# Antibody Fv Recognition of a Paenibacillus Phage Protein

Target, a phage protein from Paenibacillus: MSIDGIEELSNSRLNEIKENVRNLENNRSVSFDEMFNSYFMTRFTNFESIDEFFDRSGFNADTEEDFEAIHREELDAYVAKQTKFDSWEEMVGKATEEYIFKLLGF

Starting Fv, numbered sequentially along each chain: VH: EVQLVESGGDLVKPGGSLKLSCAASGFTSDLASMSWVRQTPDKRLEWVATIDLDGSSTYYPDSVKGRFTISRDNAKNTLYLQMSSLKSEDSAMYYCARGDLVLLFDGFYWGQGTLVTVSA VL: DIVMTQSPSSLTVTAGEKVTMSCTSSQSHGGFRTVYLPLTWYQQKPGQPPKVLIYWNLLRYSGVPDRFTGSGSGTDFTLTISSVQAEDLAVYYCQNAHGGTFTFGGGTKLELK

In silico complex, binder last:
């Protein structure tokens, strides 16, 4: 559900959502720990946390350089094998979308 | 489908005024900020103005602050840019763009642009 | 204000080659293991307005081919085209959205031999 489709909510609900949108102004980054929360991980993956996902993968993801060195095709194959997604990008997109909707009050 | 159509671009002399319009259609809500972005002849993109989804806040770079005023009429689905004290460096293609904090979710749309030329 | 610096300013490559271009921010934006929401990549083909290519630094907009990939964090962000096609001839811009304001990089012009 996109935010564009929620205008038909009650006026008090819409005002709450508008306030939450404004409060996101100062929180411009979302950490993996926040968006890949336990509820997301258990619903969509074989793991309880994003740390377990990477620990079981065999990828070296301990530093920014190590994470960026992961071949995207290999990461996508691991995601497809261990989650309901076809790619890392799809997994990130879904987790981020759900997290933002939660912050907006959904 | 969704569409943004700019109009009002013209040839004007330095010191002149011009009002640009952007007609929005096909969008399902007003829950987005809208902006004007210009592309100068050297192909650089330069942000010009932003107005929040409810019209309560407007933002401008120092280069146009005090000379340009952004406004919106959500009943008409129209965005405006009132320009005054125009200078030659204001010559550019002016694009209307839809986005703000809500851009974090979905879909940037840009219009085709309207050309403003400021020349003696 | 945040300054976004793109490099290189232009590239000439053969179809099928891998292309990488960068966008560097004057301020650090998030860290390792984050999604940086306000970073957008645009493609502008000759005679057309810019079109969104990558949003939230990482995600392809609807209809964008999977050869396009966004990556990076902190100050350094990268757009990669894994195998350049003829239709990819364009100028590519990065953009940072910050508190209702926008800052664009200077662009990278992609040309094919």
């Amino acid at each position: 559900m996109s935010i564009d489709g929620i205008e038909e909510l009650s006026n008090s609900r819409l005002n709450e959502i508008k306030e939450n949108v404004r409060n996101l102004e100062n929180n411009r980054s979302v950490s993996f720990d926040e968006m890949f929360n336990s509820y997301f991980m258990t619903r969509f993956t074989n793991f309880e946390s994003i740390d377990e996902f990477f620990d079981r993968s065999g990828f070296n993801a301990d530093t920014e350089e190590d994470f960026e060195a992961i071949h995207r095709e290999e990461l996508d194959a691991y995601v497809a094998k261990q989650t309901k997604f076809d790619s890392w990008e799809e997994m990130v997109g879904k987790a981020t979308e759900e997290y933002i909707f939660k912050l907006l009050g959904f | 489908e969704v569409q943004l159509v700019e109009s009002g671009g013209d040839l004007v002399k330095p010191g002149g005024s011009l009002k640009l319009s952007c007609a929005a259609s096909g969008f399902t809500s007003d829950l987005a900020s809208m902006s004007w972005v210009r592309q100068t002849p050297d192909k650089r993109l330069e942000w010009v103005a932003t107005i929040d989804l409810d019209g309560s806040s407007t933002y401008y770079p120092d280069s146009v602050k005090g000379r340009f005023t952004i406004s919106r009429d959500n009943a008409k689905n129209t965005l405006y840019l009132q320009m005054s004290s125009l200078k030659s460096e204001d010559s550019a293609m002016y694009y209307c763009a839809r986005g703000d904090l809500v851009l974090l979710f979905d879909g940037f749309y840009w219009g085709q642009g309207t050309l403003v030329t400021v020349s003696a | 204000d945040i300054v976004m610096t793109q490099s290189p300013s232009s590239l000439t490559v053969t179809a099928g080659e891998k292309v990488t271009m960068s966008c560097t921010s004057s301020q650090s934006h998030g860290g390792f293991r984050t999604v940086y929401l306000p970073l957008t990549w645009y493609q502008q083909k000759p005679g057309q307005p810019p079109k969104v290519l990558i949003y939230w630094n990482l995600l392809r907009y609807s209809g964008v081919p999977d050869r396009f990939t966004g990556s990076g964090s902190g100050t350094d962000f990268t757009l990669t085209i894994s195998s350049v096609q003829a239709e990819d001839l364009a100028v590519y811009y990065c953009q940072n959205a910050h508190g209702g304001t926008f800052t664009f990089g200077g662009g990278t012009k992609l040309e094919l031999k």

All structures and effects reported here are computed predictions, not measurements.

## 1. VH Phe105Gly

The VH Phe105Gly variant's affinity is estimated to be lower than that of the starting design, which remains the current lead. Neither residue at this CDR-H3 position touches the target consistently, so direct contacts do not explain the loss. Glycine may leave the loop too flexible or poorly supported.

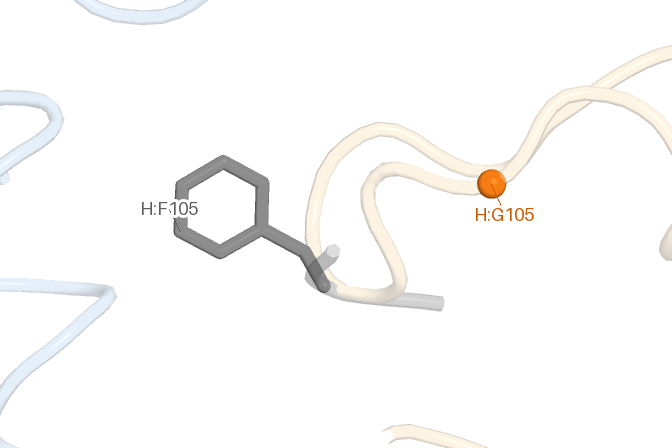
VH Phe105Gly, with the old side chain (gray) overlaid on the new pose (orange) and no target residue (blue in close-ups) near enough to draw. Dashes in these pictures mark polar contacts in a single prediction; only those that persist from model to model count as bonds in the text.

## 2. VH Phe105Pro, VL Pro38Gly/Ala97Ser

VH Phe105Pro with VL Pro38Gly/Ala97Ser appears beneficial to predicted binding, and all three mutations enter the current lead. VH Pro105 stays clear of the target. In CDR-L1, Gly38 gives up most of proline's contact with target Arg28, while CDR-L3 Ser97 grazes that arginine as alanine did.

Elsewhere, VH Asp54 gains a salt bridge to target Lys18, and the VL Gly30 backbone hydrogen-bonds to target Ser29. The benefit may come from altered loop conformations, but no single mutation can be credited.

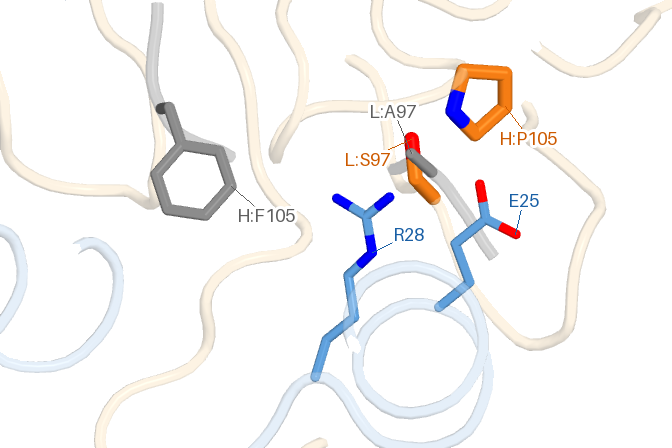
VH Phe105Pro and VL Ala97Ser near target Glu25 and Arg28, with the old binder overlaid on the new pose.

## 3. VL Phe32Tyr

VL Phe32Tyr leaves the modelled interaction essentially undisturbed and is not retained. The CDR-L1 phenylalanine lies against a target stretch comprising Asp62, Thr63 and Glu64. Tyrosine preserves these contacts and adds a hydrogen bond to the backbone of target Ala61. A new hydrogen bond often yields little when it merely replaces one to water, which may be the case here.

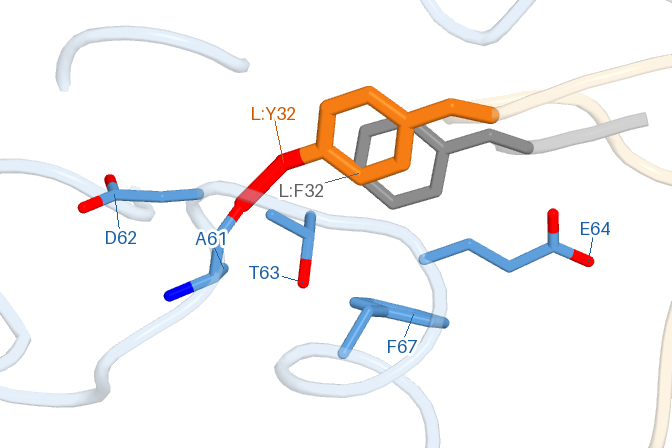
VL Phe32Tyr beside target Ala61 to Glu64 and Phe67.

## 4. VH Ser57Ala, VL Tyr36Thr

When VH Ser57Ala and VL Tyr36Thr are introduced, the predicted complex is about as tight as before, and the current lead stands. CDR-H2 loses a marginal contact with target Arg22. In CDR-L1, the tyrosine rests against target Arg28, which the shorter threonine hardly reaches. The ring thus seems dispensable, although new CDR-L2 contacts with target Glu89 could mask a cost.

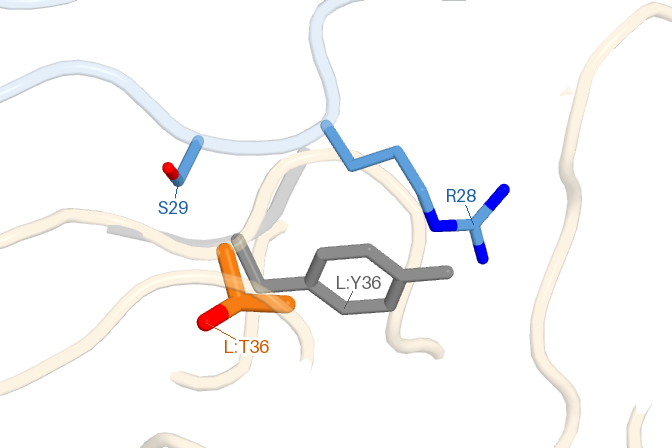
VL Tyr36Thr near target Arg28 and Ser29.

## 5. VH Asp100Ser

The VH Asp100Ser variant is probably indistinguishable from the current lead in predicted affinity and is set aside. The CDR-H3 aspartate sits near the like charge of target Asp4, whereas serine has no lasting partner. Any repulsion relieved may be small, or offset by the accompanying loss of the salt bridge between VL Arg33 and target Asp33.

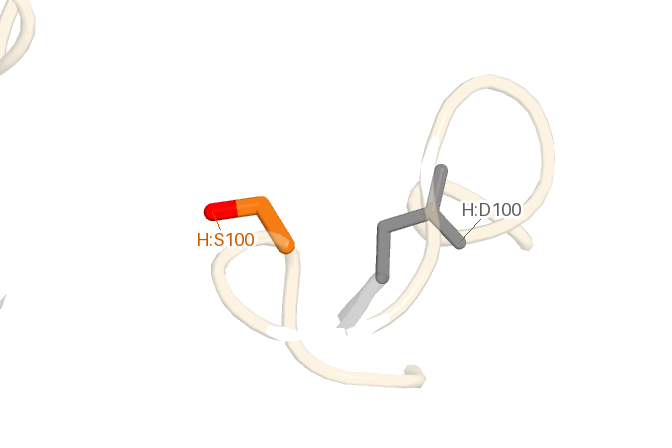
VH Asp100Ser with the old binder overlaid on the new pose and no target residue near enough to draw.

## 6. VH Leu104Asn, VL Gly38Asp/Tyr61Leu

Compared with the current lead, VH Leu104Asn with VL Gly38Asp/Tyr61Leu is computed to bind about equally well, and it is not adopted. The pose shifts, and CDR-H3 position 104 trades its backbone hydrogen bond to target Arg28 for contact with target Ser2. VL Asp38 lies against target Arg28 without forming a salt bridge. Neither residue at CDR-L2 position 61 engages the target. The rearrangement obscures the individual effects.

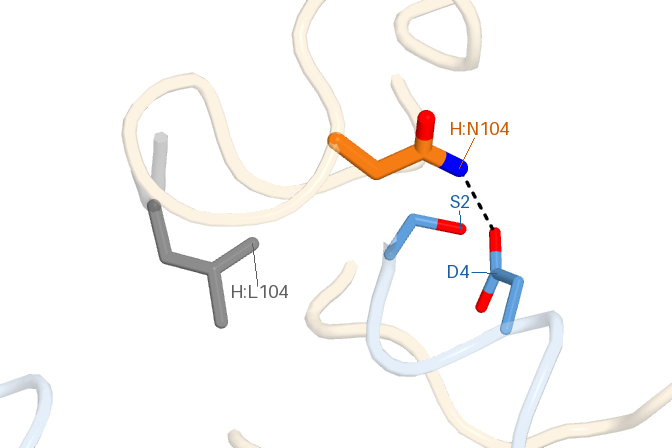
VH Leu104Asn near target Ser2 and Asp4, with the old binder overlaid on the new pose.

## 7. VL Arg33Leu

The VL Arg33Leu variant's affinity is estimated to fall below that of the current lead, so arginine stays. This CDR-L1 residue contacts target Phe32, shares a backbone hydrogen bond with it, and forms salt bridges to target Asp33 and Asp51. Leucine keeps both interactions with target Phe32 and reaches target Phe67, but cannot pair with the carboxylates. A bulky nonpolar group seems a poor substitute beside these acids.

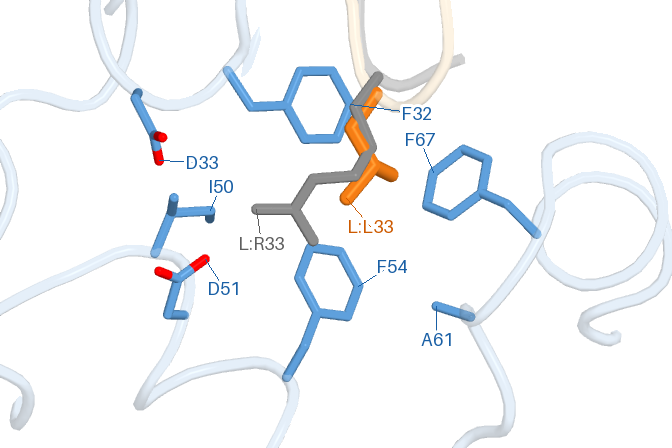
VL Arg33Leu among target Phe32, Asp33, Asp51 and Phe67.

## 8. VH Leu53Ile/Leu104Met, VL Arg33Gly

VH Leu53Ile/Leu104Met with VL Arg33Gly appears inconsequential for predicted binding, and the current lead is unchanged. In CDR-H2, isoleucine preserves leucine's contacts with target Leu14 and Lys18. VH Met104 keeps the backbone hydrogen bond to target Arg28 and adds contact with target Val21.

VL Gly33 retains only the backbone hydrogen bond to target Phe32, so the salt bridges are not indispensable in this combination. The VH mutations may compensate, or having no side chain may cost less than placing a hydrophobic one near the acids.

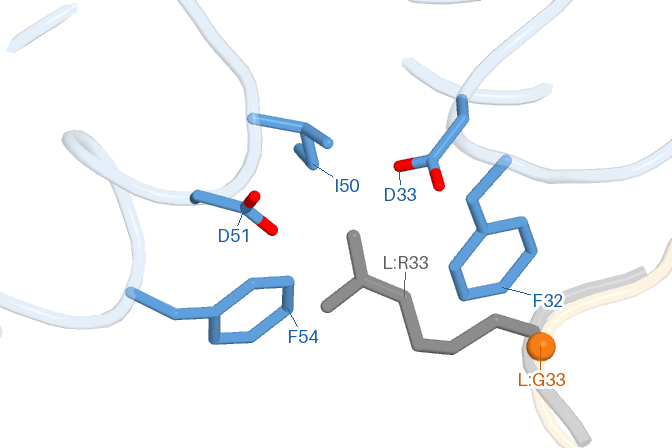
VL Arg33Gly near target Phe32, Asp33 and Asp51.

## 9. VH Pro105Val, VL His29Leu

With VH Pro105Val and VL His29Leu, the modelled interaction is reinforced, and this design becomes the current lead. Neither new side chain holds a contact with the target, and the CDR-L1 histidine had only brushed target Ser29. Nearby, however, VH Leu104 gains contact with target Val21, VL Thr34 with target Ser29, and VL Leu37 with target Arg28. The pair may help seat the loops, though their contributions cannot be separated.

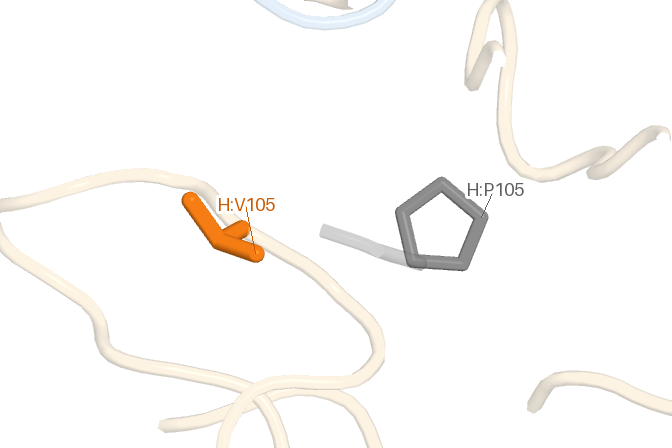
VH Pro105Val with the old binder overlaid on the new pose and no target residue near enough to draw.

## 10. VH Ser29Tyr/Leu31Met/Leu101Met

When VH Ser29Tyr/Leu31Met/Leu101Met is introduced, predicted affinity is little different, and the mutations are not kept. In CDR-H1, position 29 loses contact with target Glu7, while position 31 exchanges target Ile6 for Ile3, Glu8, Leu9 and Leu14. CDR-H3 position 101 moves from target Leu104 to Ile3, Ile17 and Val21. This largely hydrophobic surface seems to accommodate flexible methionines, but broader contact brings no net gain.

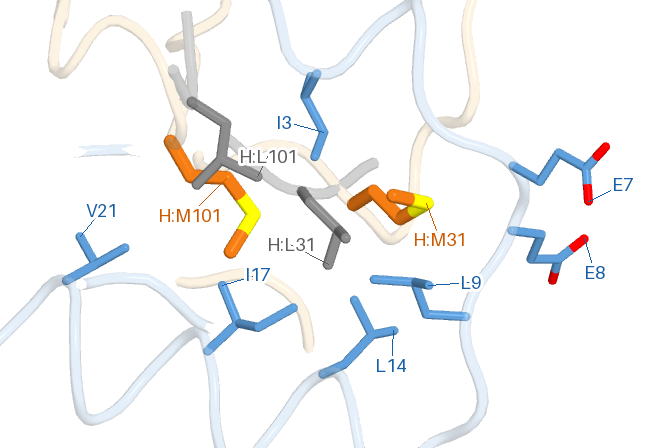
VH Leu31Met/Leu101Met near target Ile3, Leu9, Leu14, Ile17 and Val21.

## 11. VL Arg33Phe

The VL Arg33Phe variant is expected to bind more loosely than the current lead and is dropped. The ring preserves the interactions with target Phe32 and reaches target Asp62, Thr63 and Phe67, but both salt bridges disappear. As with leucine, added nonpolar contact apparently fails to make up for a poor match to the acidic surroundings.

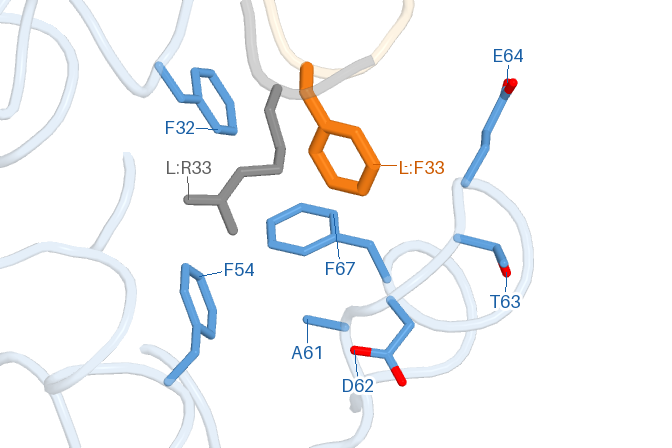
VL Arg33Phe near target Phe32, Asp62, Thr63 and Phe67.

## 12. VL Gly38Asp/Trp56Ala

Against the current lead, VL Gly38Asp/Trp56Ala is computed to bind far more weakly, and it is rejected. The CDR-L2 tryptophan covers Thr96 and Ile100 on a target helix, which alanine cannot reach. VL Asp38 again meets target Arg28, and VH Leu104 loses its backbone hydrogen bond to that arginine. Because the aspartate was tolerated in design 6, losing the broad indole surface is the likelier cause, although it is not tested alone.

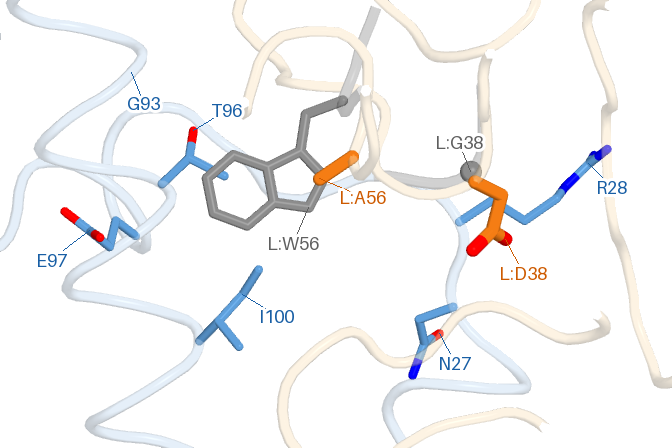
VL Gly38Asp/Trp56Ala near target Arg28, Thr96, Glu97 and Ile100.

## 13. VL Phe32Asn

The VL Phe32Asn variant's affinity is estimated to be close to that of the current lead, which keeps its phenylalanine. Asparagine still touches target Thr63 and replaces the other ring contacts with hydrogen bonds to the backbone of target Asp62 and Glu64. Together with the tyrosine result, this suggests that the site accepts either aromatic packing or polar bonding.

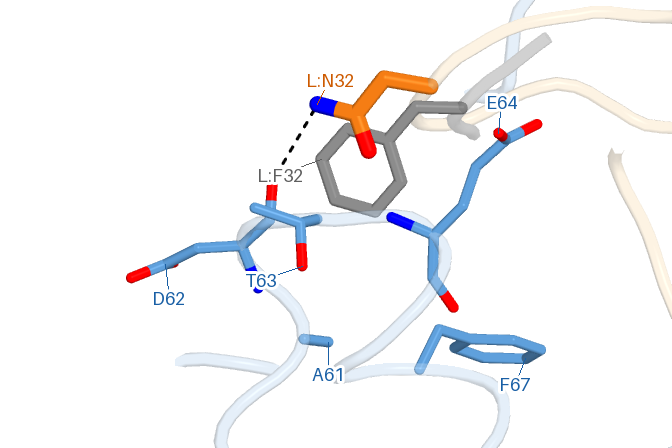
VL Phe32Asn beside target Asp62, Thr63 and Glu64.

## 14. VH Leu104Thr

VH Leu104Thr appears favorable to predicted binding and is carried into the current lead. Leucine contacts target Val21, Leu24 and Ile100 while its backbone bonds to target Arg28. Threonine gives up the hydrophobic contacts, keeps the backbone bond and adds a side-chain hydrogen bond to the same arginine. VL His98 also gains contact with target Asn26 and Arg28.

A compact, well-placed hydroxyl plausibly accounts for this isolated gain. Polarity alone may not suffice, since asparagine made no such bond in the shifted pose of design 6.

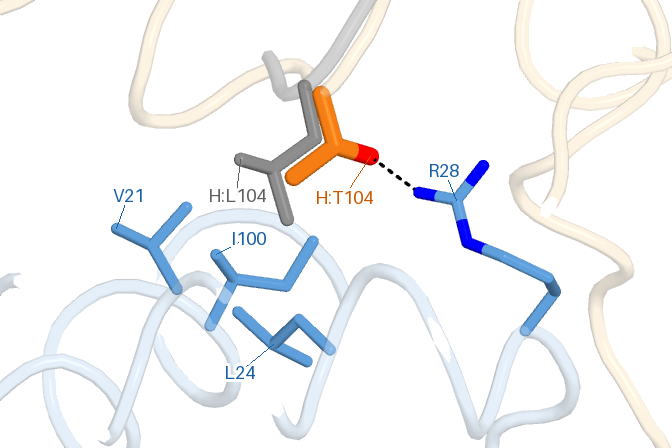
VH Leu104Thr near target Val21, Leu24, Arg28 and Ile100.

## 15. VH Ser57Trp

VH Ser57Trp leaves the modelled interaction about as strong and is not adopted. In the current lead, serine hydrogen-bonds to target Arg22, whereas tryptophan lies against that arginine. The two modes of contact seem comparable, and the tolerance of alanine in design 4 also points to a permissive position.

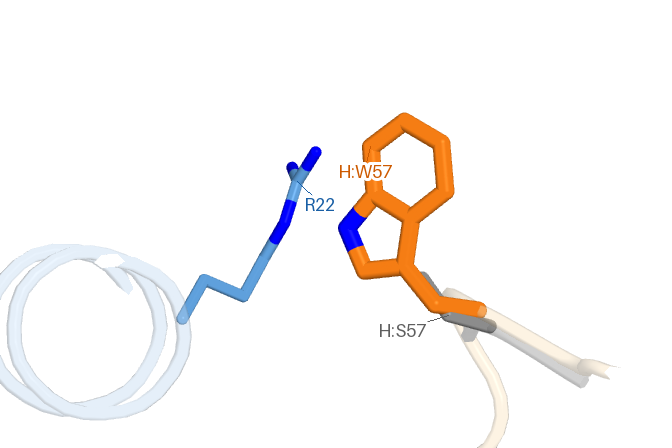
VH Ser57Trp beside target Arg22.

## 16. VH Leu53Pro, VL Leu29Glu/Gly38Val

When VH Leu53Pro and VL Leu29Glu/Gly38Val are introduced, the predicted complex is much weaker, and the current lead stands. Proline loses leucine's contacts with target Ile6 and Lys18, and neighboring VH Asp54 loses its salt bridge to that lysine. VL Glu29 gains a salt bridge to target Arg28, and VL Val38 also contacts this arginine, while VL Tyr36 loses touch with it. Distortion of CDR-H2 by proline is a plausible cause, but crowding around the arginine may contribute.

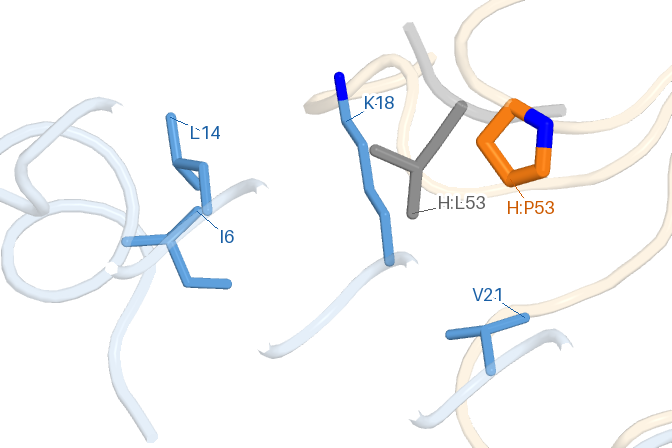
VH Leu53Pro near target Ile6, Leu14, Lys18 and Val21.

## What the target wants from a binder

The best design overall is design 14, which carries VH Leu104Thr/Phe105Val and VL His29Leu/Pro38Gly/Ala97Ser. It is predicted to bind far better than the starting Fv, with a confidently modelled interface.

Final sequence: VH: EVQLVESGGDLVKPGGSLKLSCAASGFTSDLASMSWVRQTPDKRLEWVATIDLDGSSTYYPDSVKGRFTISRDNAKNTLYLQMSSLKSEDSAMYYCARGDLVLTVDGFYWGQGTLVTVSA VL: DIVMTQSPSSLTVTAGEKVTMSCTSSQSLGGFRTVYLGLTWYQQKPGQPPKVLIYWNLLRYSGVPDRFTGSGSGTDFTLTISSVQAEDLAVYYCQNSHGGTFTFGGGTKLELK

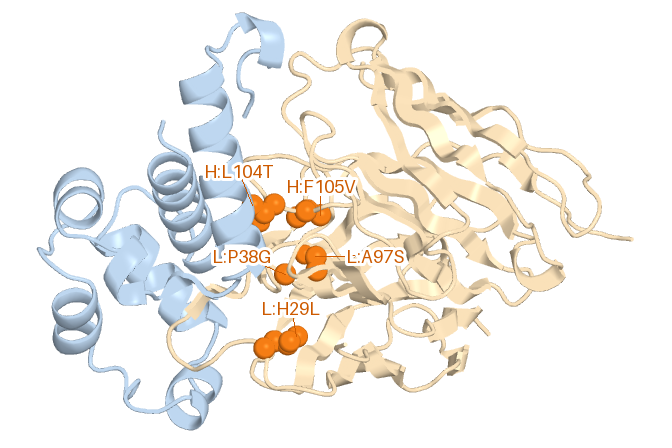
The final complex, with the target pale blue, the binder pale orange and side chains that differ from the start as orange spheres.

The predictions favor a CDR-L1 whose backbone, at VL positions 33, 35 and 37, pairs with target Phe32, Val30 and Arg28. They favor small hydroxyl side chains around target Arg28: VH Thr104 and VL Ser97 both hydrogen-bond to it in the final model, though only the threonine is tested alone. Arginine suits VL 33, where it bridges target Asp33 and Asp51, and a large aromatic appears to suit VL 56, over target Thr96 and Ile100.

On the VH side, the models favor aliphatic residues at positions 31, 53 and 101 against the target's N-terminal hydrophobic surface, with Asp52 and Asp54 pairing with target Arg22 and Lys18. VH Val105, VL Leu29 and VL Gly38 accompany gains with little direct contact, while VL 32 and VH 57 accept varied chemistry.

The predictions argue against glycine at VH 105 and bulky hydrophobes at VL 33. With less certainty, since other mutations came with them, they also disfavor alanine at VL 56 and proline at VH 53.